# Designing a minibinder against MJ0206

The target was the uncharacterized protein MJ0206 from Methanocaldococcus jannaschii.

Target sequence: MEFIIKAKGHKNVSATHKTTLEITKEDYLTPTGHCIIGIDADKSMTDFSEEFKEKLRNAKKIIVEIEVEGIKDTIIGEGHKDLILNHPTDMVIRKSNYICPRTLMINANKSAKDINREIVKKLKEGKELIFKIIV

Starting binder sequence: MLKMIITVKPATPENPISATVKTAERVVRFKFEKLPGSKPSRPVYKATIYNGGKEETAEVVLKSLEHASNFAEDYVENLQ

In silico complex, binder last:
């Protein structure tokens, strides 16, 4: 089962956060937003069906595929029964196991600092980001 | 399980917006002072961060108390 989100890069994307990666529906990014790789997302967790939320909560493996201009990167992490999955603007991939309303998945193998730097370069140019969640 | 307890207080005439993040290992405190001349549509704050006797500052846009909470959460998570 897949869920596809389109977002935009921004000149202030640094992708330097050591433990998280984030996309948001909000329309701004300051240099202190070290985890945010995409803004102006077209969907949020409020657009997840209840079936999709249950699949995420029960998933031993959640795959996120990030694509910018044909260049792909893959993040693998886990669901958890306590995932809330209803935040109206933000979703956060975490290397840790911290759960809050913004948490999409935990125990991920990559954070913002770990994604392909060629993707980050294109995101700094404001290119479109495709964010695909697969369970 | 990583556990964070986050408390955020709104501004009053006497005190700026503040936040506290508590974990098993640390307590980190934040104050957010609105910068003069920032626009209502993009309010800019000076964040002052107190972590174990160290003080640092950053500029951040806060459109709600939740944004202050998110900034504090993200800061402490990055210490992991």
């Amino acid at each position: 089962m897949e869920f596809i989100i389109k977002a935009k890069g921004h000149k202030n994307v640094s992708a330097t956060h050591k433990t998280t990666l984030e996309i948001t529906k909000e329309d701004y990014l300051t240099p202190t937003g070290h985890c945010i790789i995409g803004i102006d997302a077209d969907k949020s967790m409020t657009d997840f069906s209840e079936e999709f939320k249950e699949k995420l909560r029960n998933a031993k493996k959640i795959i996120v595929e990030i694509e910018v201009e044909g260049i792909k990167d893959t993040i693998i992490g886990e669901g958890h029964k306590d995932l809330i999955l209803n935040h109206p603007t933000d979703m956060v991939i975490r290397k840790s196991n911290y759960i809050c309303p913004r948490t999409l998945m935990i125990n991920a193998n990559k954070s913002a600092k770990d994604i392909n730097r060629e993707i980050v370069k294109k995101l700094k140019e404001g290119k479109e980001l495709i964010f695909k969640i697969i369970v | 399980m990583l556990k964070m307890i986050i408390t955020v207080k709104p501004a009053t005439p006497e005190n700026p917006i503040s936040a506290t993040v508590k974990t098993a290992e640390r307590v980190v405190r934040f104050k957010f002072e609105k910068l003069p001349g920032s626009k209502p549509s993009r309010p800019v704050y000076k964040a002052t961060i107190y972590n174990g006797g160290k003080e640092e500052t950053a500029e951040v846009v806060l459109k709600s108390l939740e944004h202050a909470s998110n900034f504090a959460e993200d800061y402490v998570e990055n210490l992991q």

All structures and changes in binding described here were computed, not measured.

## The flanking loops and the helix

The first design combined Met4Ile, Arg42Leu and Asn78His. The binder's loop residues Met4 and Arg42 had rested on target Tyr98 and Tyr28, respectively, while Asn78, in its helix, lay against target His17 and hydrogen-bonded to the Lys18 backbone. Basically, the swaps nudged predicted binding slightly upward, and this design became the current lead. The tyrosine contacts survived and His78 added packing against target Lys18, though binder Lys63 lost its salt bridge to target Asp27. No single swap could take the credit.

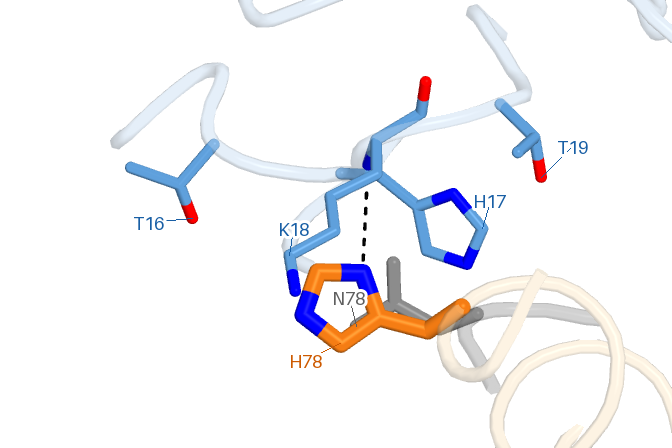
Asn78His beside target Thr16, His17, Lys18 and Thr19, with the old side chain gray, the new one orange and target residues blue. These views use one predicted model apiece and draw its polar contacts as dashes; only those that persist from model to model count as bonds in the text.

Glu73Asp and Glu77Leu changed the helix. Glu73 had formed salt bridges with target Arg94 and Arg102, while Glu77 paired with Arg94 and hydrogen-bonded to target Thr19 and Ser96. The prediction was a far looser binder than the current lead, with no reliable placement on the target. Shortening one acid and removing the other plausibly left the arginines poorly matched.

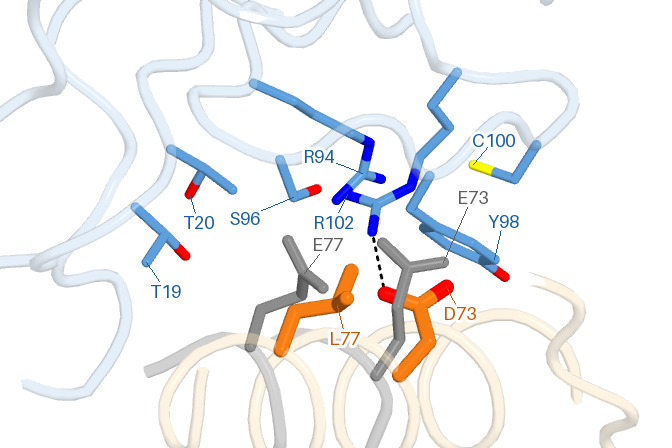
Glu73Asp and Glu77Leu near target Thr19, Arg94, Ser96 and Arg102.

Next came Ile6Trp and Val60Gln in the strands, with Gln80Ser at the C-terminus. The old residues had only grazed target Tyr98, Thr32 and Thr19, respectively. Following these swaps, the target was expected to be bound far worse than by the current lead, and no convincing complex emerged. Such marginal contacts did not explain the drop, although a bulky tryptophan may have disturbed the binder's own fold.

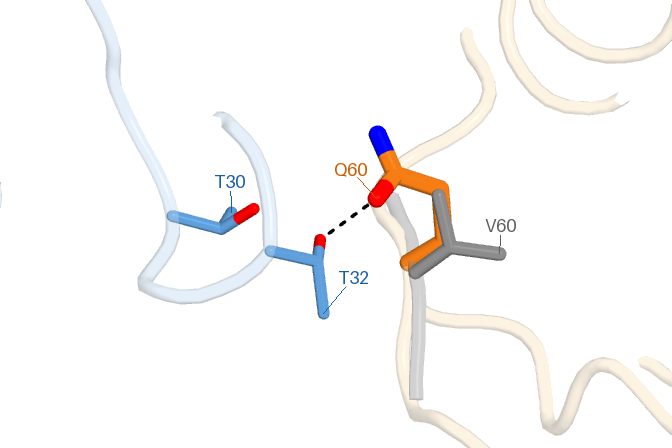
Val60Gln beside target Thr30 and Thr32.

Glu66Leu, Glu73Met and His78Trp made the helix more hydrophobic. Glu66 had hydrogen-bonded to target His87, Glu73 had bridged the target arginines, and His78 had lain against target His17 and Lys18. The computed effect on binding was severely detrimental, and the binder's position became uncertain. Stripping polar partners from a charged surface was a likely cause.

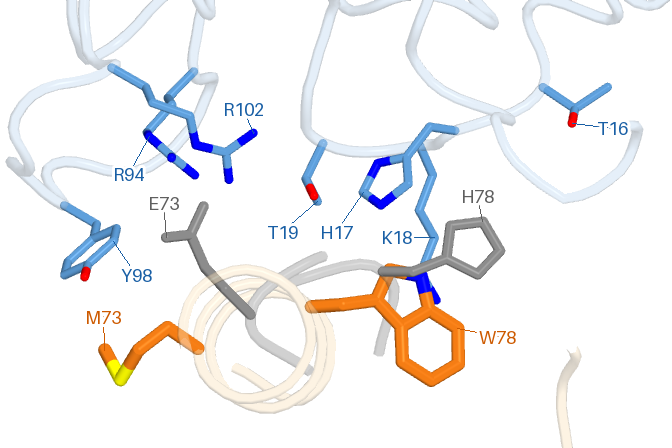
His78Trp and Glu73Met with target His17, Lys18, Arg94 and Arg102.

Met1Asn, Glu66Gln and Asn70Ser replaced residues that had touched target Ile99, His87 and Arg102, respectively. Carrying them, the binder was predicted to be weaker than the current lead. Asn1 still reached Ile99 and Gln66 kept the bond to His87, but Ser70 only brushed the arginine that Asn70 had hydrogen-bonded. Serine may have been too short, though bonds elsewhere also shifted, and binder Glu77 let go of target Ser96.

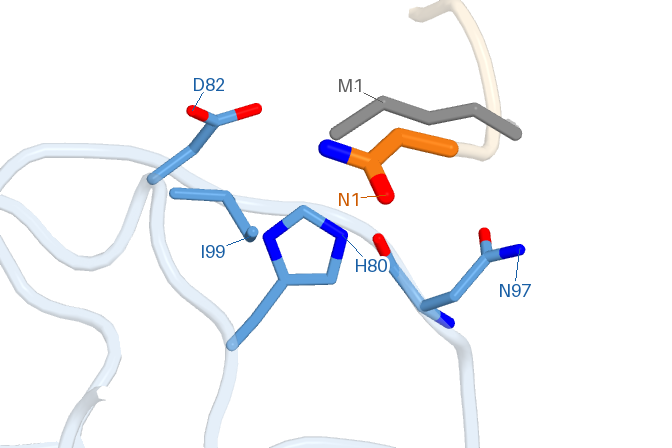
Met1Asn near target His80, Asp82, Asn97 and Ile99.

## The middle of the helix

His67Met came with Asp74Tyr. His67 had hydrogen-bonded to target Glu26 and Tyr28, while Asp74 formed a salt bridge with target Arg102 and a backbone hydrogen bond with target His17. With these swaps, the modelled binder bound far worse than the current lead and could not be placed with confidence. Lost polar bonds and the tyrosine's bulk could both have contributed.

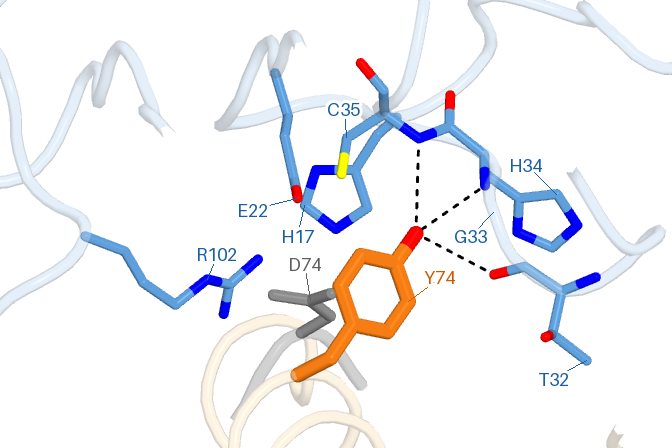
Asp74Tyr among target His17, Glu22, His34 and Arg102.

Leu2Thr, His67Tyr and Asp74Gln altered the same helix positions plus Leu2, which had leaned on target Tyr98. Asp74, despite its salt bridge, had sat near the like charge of target Glu22. In short, the swaps pushed predicted binding downward. Gln74 hydrogen-bonded to target Thr20, Glu22 and Arg102 but gave up the salt bridge. Tyr67 kept only target Glu26, and Thr2 traded the tyrosine contact for further bonding to target Asn97. Apparently the new hydrogen bonds did not repay the losses.

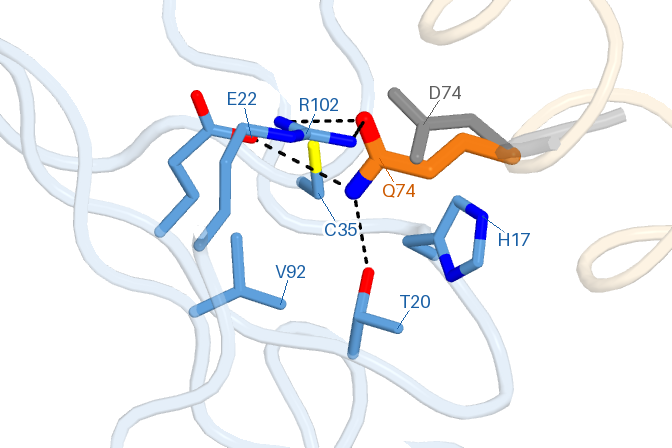
Asp74Gln with target His17, Thr20, Glu22 and Arg102.

## The N-terminal loop, the helix end and the target tyrosines

Leu2Phe was paired with His78Asn. Leu2 had touched target Tyr98 and made a backbone hydrogen bond to Asn97, while His78 contacted target His17 and Lys18. The prediction came out tighter, and this design became the current lead. Phe2 kept the backbone bond, and Asn78 still held His17 and the Lys18 backbone. No new contact explained the gain.

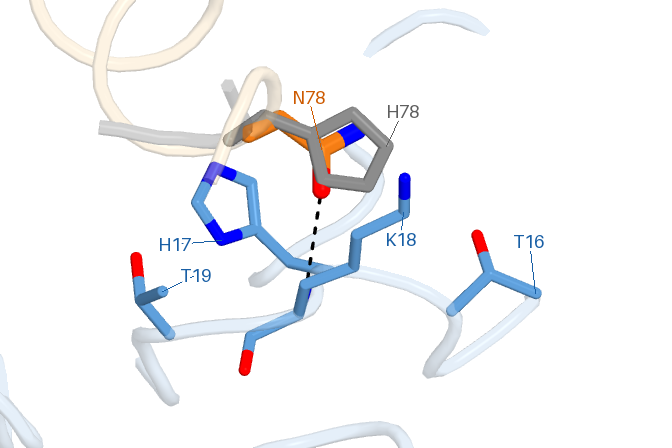
His78Asn beside target Thr16, His17, Lys18 and Thr19.

Lys34Arg and Lys63Tyr changed a strand residue with no lasting target contact and a loop residue lying against target Tyr28. After these swaps, the target was predicted to be held far less well than by the current lead. Tyr63 still met Tyr28, but binder Leu42 and Val61 lost it, and binder Ile4 left target Tyr98. The new ring may have displaced its neighbors, at a cost that fresh packing by binder Phe2 and Phe71 did not cover.

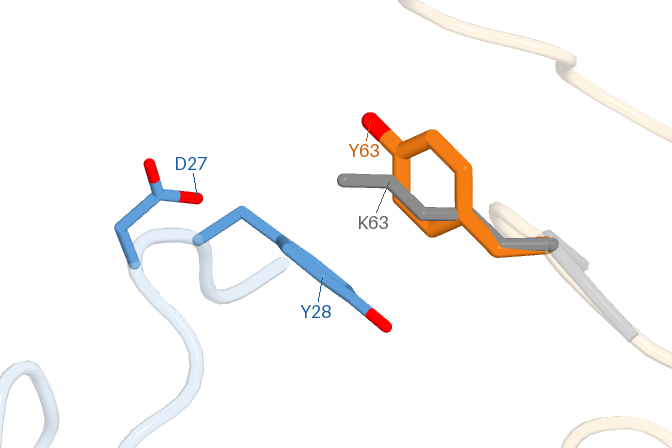
Lys63Tyr next to target Asp27 and Tyr28.

Phe2Met and Glu77His followed. Phe2 had made the backbone bond to target Asn97, and Glu77 had linked target Thr19, Arg94 and Ser96. The effect on predicted binding was strongly unfavorable, leaving no trustworthy arrangement to inspect. A mostly neutral histidine would be a poor substitute for a carboxylate beside arginine, making that swap the likelier cause.

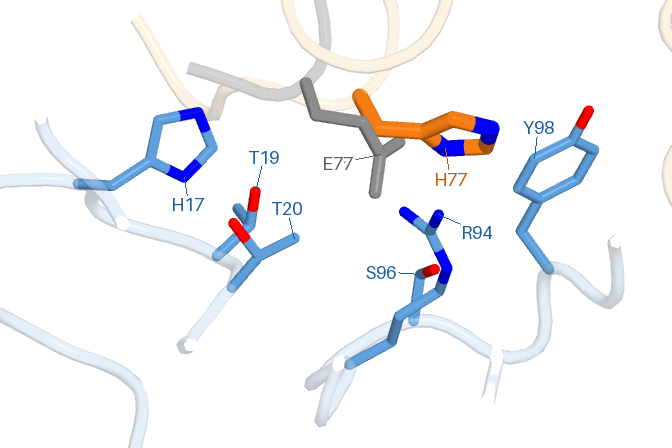
Glu77His near target Thr19, Arg94 and Ser96.

Ile4Tyr and Asn78Ser involved opposite ends of the chain, where Ile4 had touched target Tyr98 and Asn78 had held target His17 and the Lys18 backbone. Carrying both, the binder was expected to be much weaker than the current lead. The packing persisted, but Ser78 lost the Lys18 bond, and binder Phe2 and Asn70 lost their bonds to target Asn97 and Arg102. Although other contacts formed, a larger residue at one end and a shorter one at the other may have seated the binder less well.

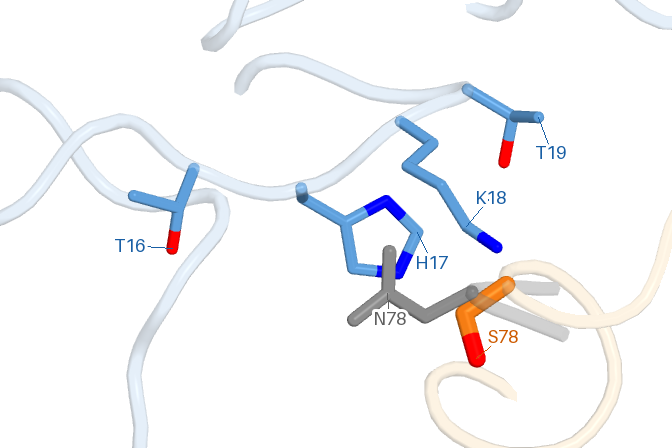
Asn78Ser beside target Thr16, His17, Lys18 and Thr19.

Phe2Ile, Ile4Phe and Lys63Phe replaced residues contacting target Asn97, Tyr98 and Tyr28, respectively. This binder was computed to bind worse than the current lead. Each new residue kept its partner, but binder Leu42 and Val61 came off Tyr28, as they had with Tyr63, again suggesting crowding by a ring. Binder Glu66 also approached the like charge of target Asp90.

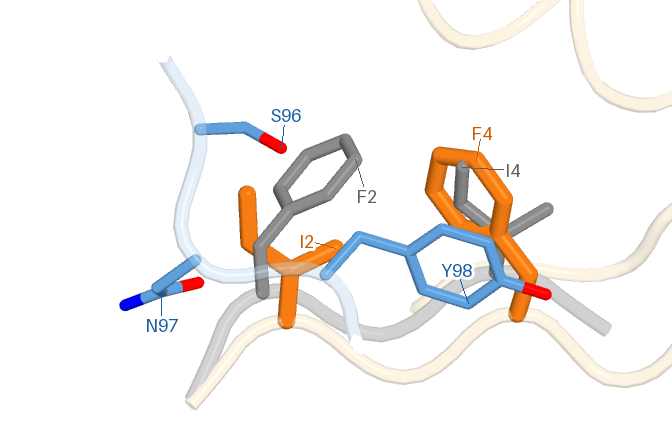
Phe2Ile and Ile4Phe with target Ser96, Asn97 and Tyr98.

Lys63Arg and Asn78Glu changed the lysine on target Tyr28 and the asparagine by target His17 and Lys18. Essentially, they moved predicted binding nowhere, and the current lead stayed. Arg63 kept Tyr28 and added salt bridges to target Glu26 and Asp27, while Glu78 retained the Lys18 backbone bond. Salt bridges exposed to water often yield little, which may have been the case here.

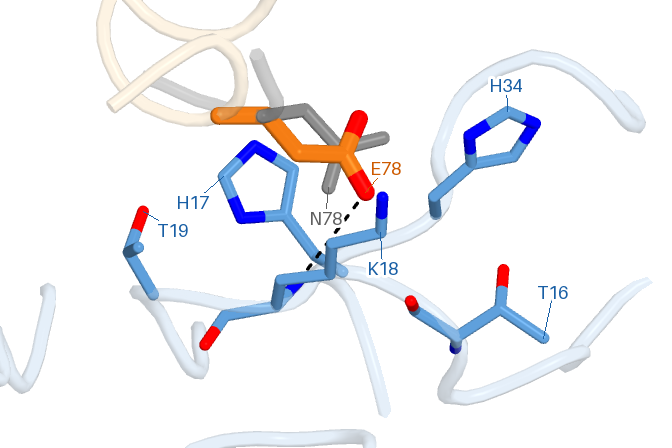
Asn78Glu near target His17, Lys18, Thr19 and His34.

Met1Gln, Ile4Met and Leu42Phe all fell in loops. Met1 had rested against target His80 and Ile99, Ile4 against target Tyr98, and Leu42 against target Tyr28. The design registered as a tighter predicted binder and became the current lead. Gln1 only skimmed target Asn97, Met4 and Phe42 kept their tyrosines, and binder Glu77 gained a hydrogen bond to target Thr19. A flexible methionine and an aromatic ring may have fitted the tyrosines better, but neither was tested alone.

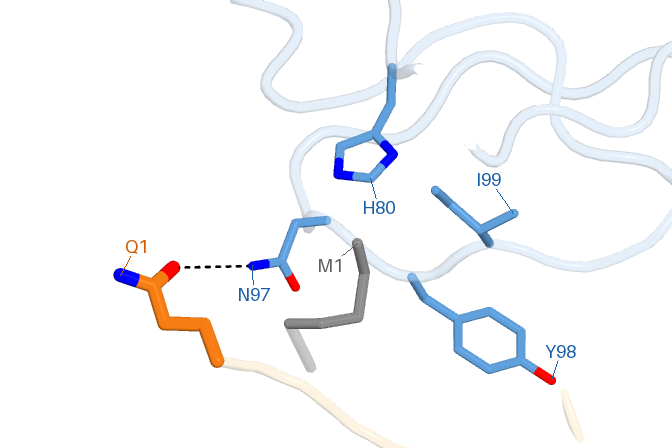
Met1Gln with target His80, Asn97, Tyr98 and Ile99.

## The strand by target Thr32, the loops and the helix

Glu59Tyr and Val60His replaced strand residues that had made only glancing contact with target Thr32. Following these swaps, the target was expected to be bound worse than by the current lead. Tyr59 made a backbone bond to Thr32 and His60 hydrogen-bonded to target Thr30 and Thr32, while binder Glu77 lost its new Thr19 bond. The added bonds perhaps did little more than replace those to water.

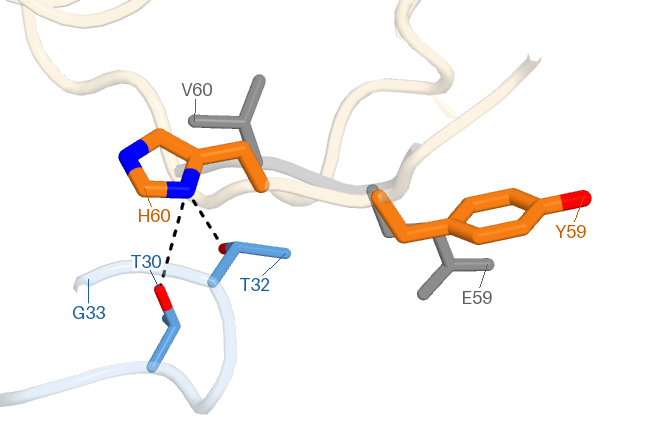
Glu59Tyr and Val60His beside target Thr30, Thr32 and Gly33.

Gln1Met, Glu25Lys and Phe42Pro came next. Gln1 had grazed target Asn97, Glu25 had no stable partner on the target, and Phe42 had lain on target Tyr28. The modelled effect on binding was sharply detrimental. Met1 settled against target Asn97 and Ile99, but Pro42 lost Tyr28, and Lys25 remained unengaged. Proline plausibly both removed useful packing and reshaped the loop, although the charge reversal could also have mattered.

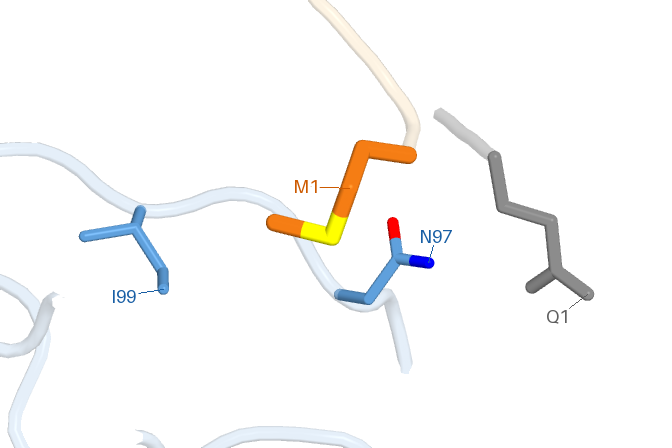
Gln1Met next to target Asn97 and Ile99.

Among the residues changed by Glu14Tyr, Phe42Leu and Ser69Arg, only Phe42 had steadily touched the target, at Tyr28. Carrying these swaps, the binder was predicted to be about as strong as the current lead, which was retained. Leu42 kept Tyr28, Arg69 brushed target Tyr98 and Cys100, and Tyr14 found no lasting partner. Position 42 thus seemed not to require a ring, unless new contacts by binder Gln1 and Glu73 masked a cost.

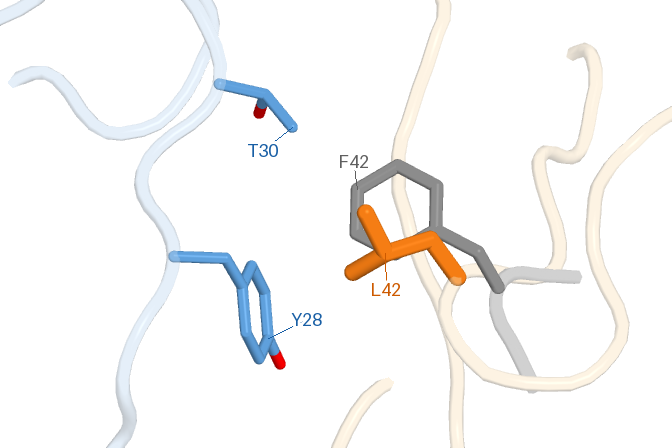
Phe42Leu beside target Tyr28 and Thr30.

Met4Val, Glu59Ser and Glu77Tyr replaced the methionine on target Tyr98, the glutamate grazing target Thr32, and the glutamate bonded to target Thr19, Arg94 and Ser96. With them, the binder was predicted to bind far worse than the current lead, and its position was unresolved. As with leucine and histidine at 77, loss of the carboxylate was the main suspect, though it was never isolated.

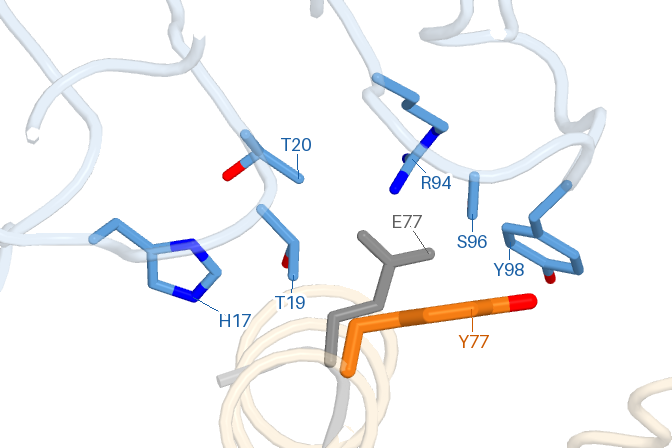
Glu77Tyr among target Thr19, Arg94, Ser96 and Tyr98.

## The interface as a whole

The best design was the one produced by Met1Gln, Ile4Met and Leu42Phe. Positions 4 and 78 had returned to their original residues, so it differed from the start only by Met1Gln, Leu2Phe and Arg42Phe. Its predicted binding was far better than the start's, with a confidently modelled interface.

Final binder sequence: QFKMIITVKPATPENPISATVKTAERVVRFKFEKLPGSKPSFPVYKATIYNGGKEETAEVVLKSLEHASNFAEDYVENLQ

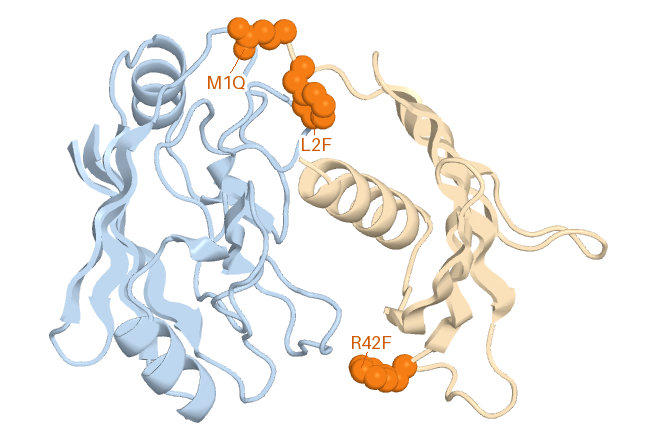
The final complex, with the target pale blue, the binder pale orange and side chains that differ from the start as orange spheres.

The predictions favored an acidic, polar helix against this target. Binder Glu73, Asp74 and Glu77 supplied carboxylates to the patch formed by target Arg94 and Arg102. Around them, binder Glu66, His67, Asn70 and Asn78 hydrogen-bonded to target His87, Glu26, Arg102 and the Lys18 backbone, respectively.

On the flanks, they favored hydrophobic cover for the target's tyrosines: binder Phe2 and Met4 on Tyr98, and phenylalanine or leucine at binder position 42, together with Val61, on Tyr28. A flexible lysine or arginine suited binder position 63.

They disfavored replacing the helix's central acids, putting rings at binder positions 4 or 63, placing proline at 42, or shortening 70 or 78 to serine. Because swaps always came in groups, these preferences remained inferences. Extra hydrogen bonds and salt bridges did not reliably improve predicted binding, and every gain kept the acidic center intact while changing the loop residues facing the tyrosines.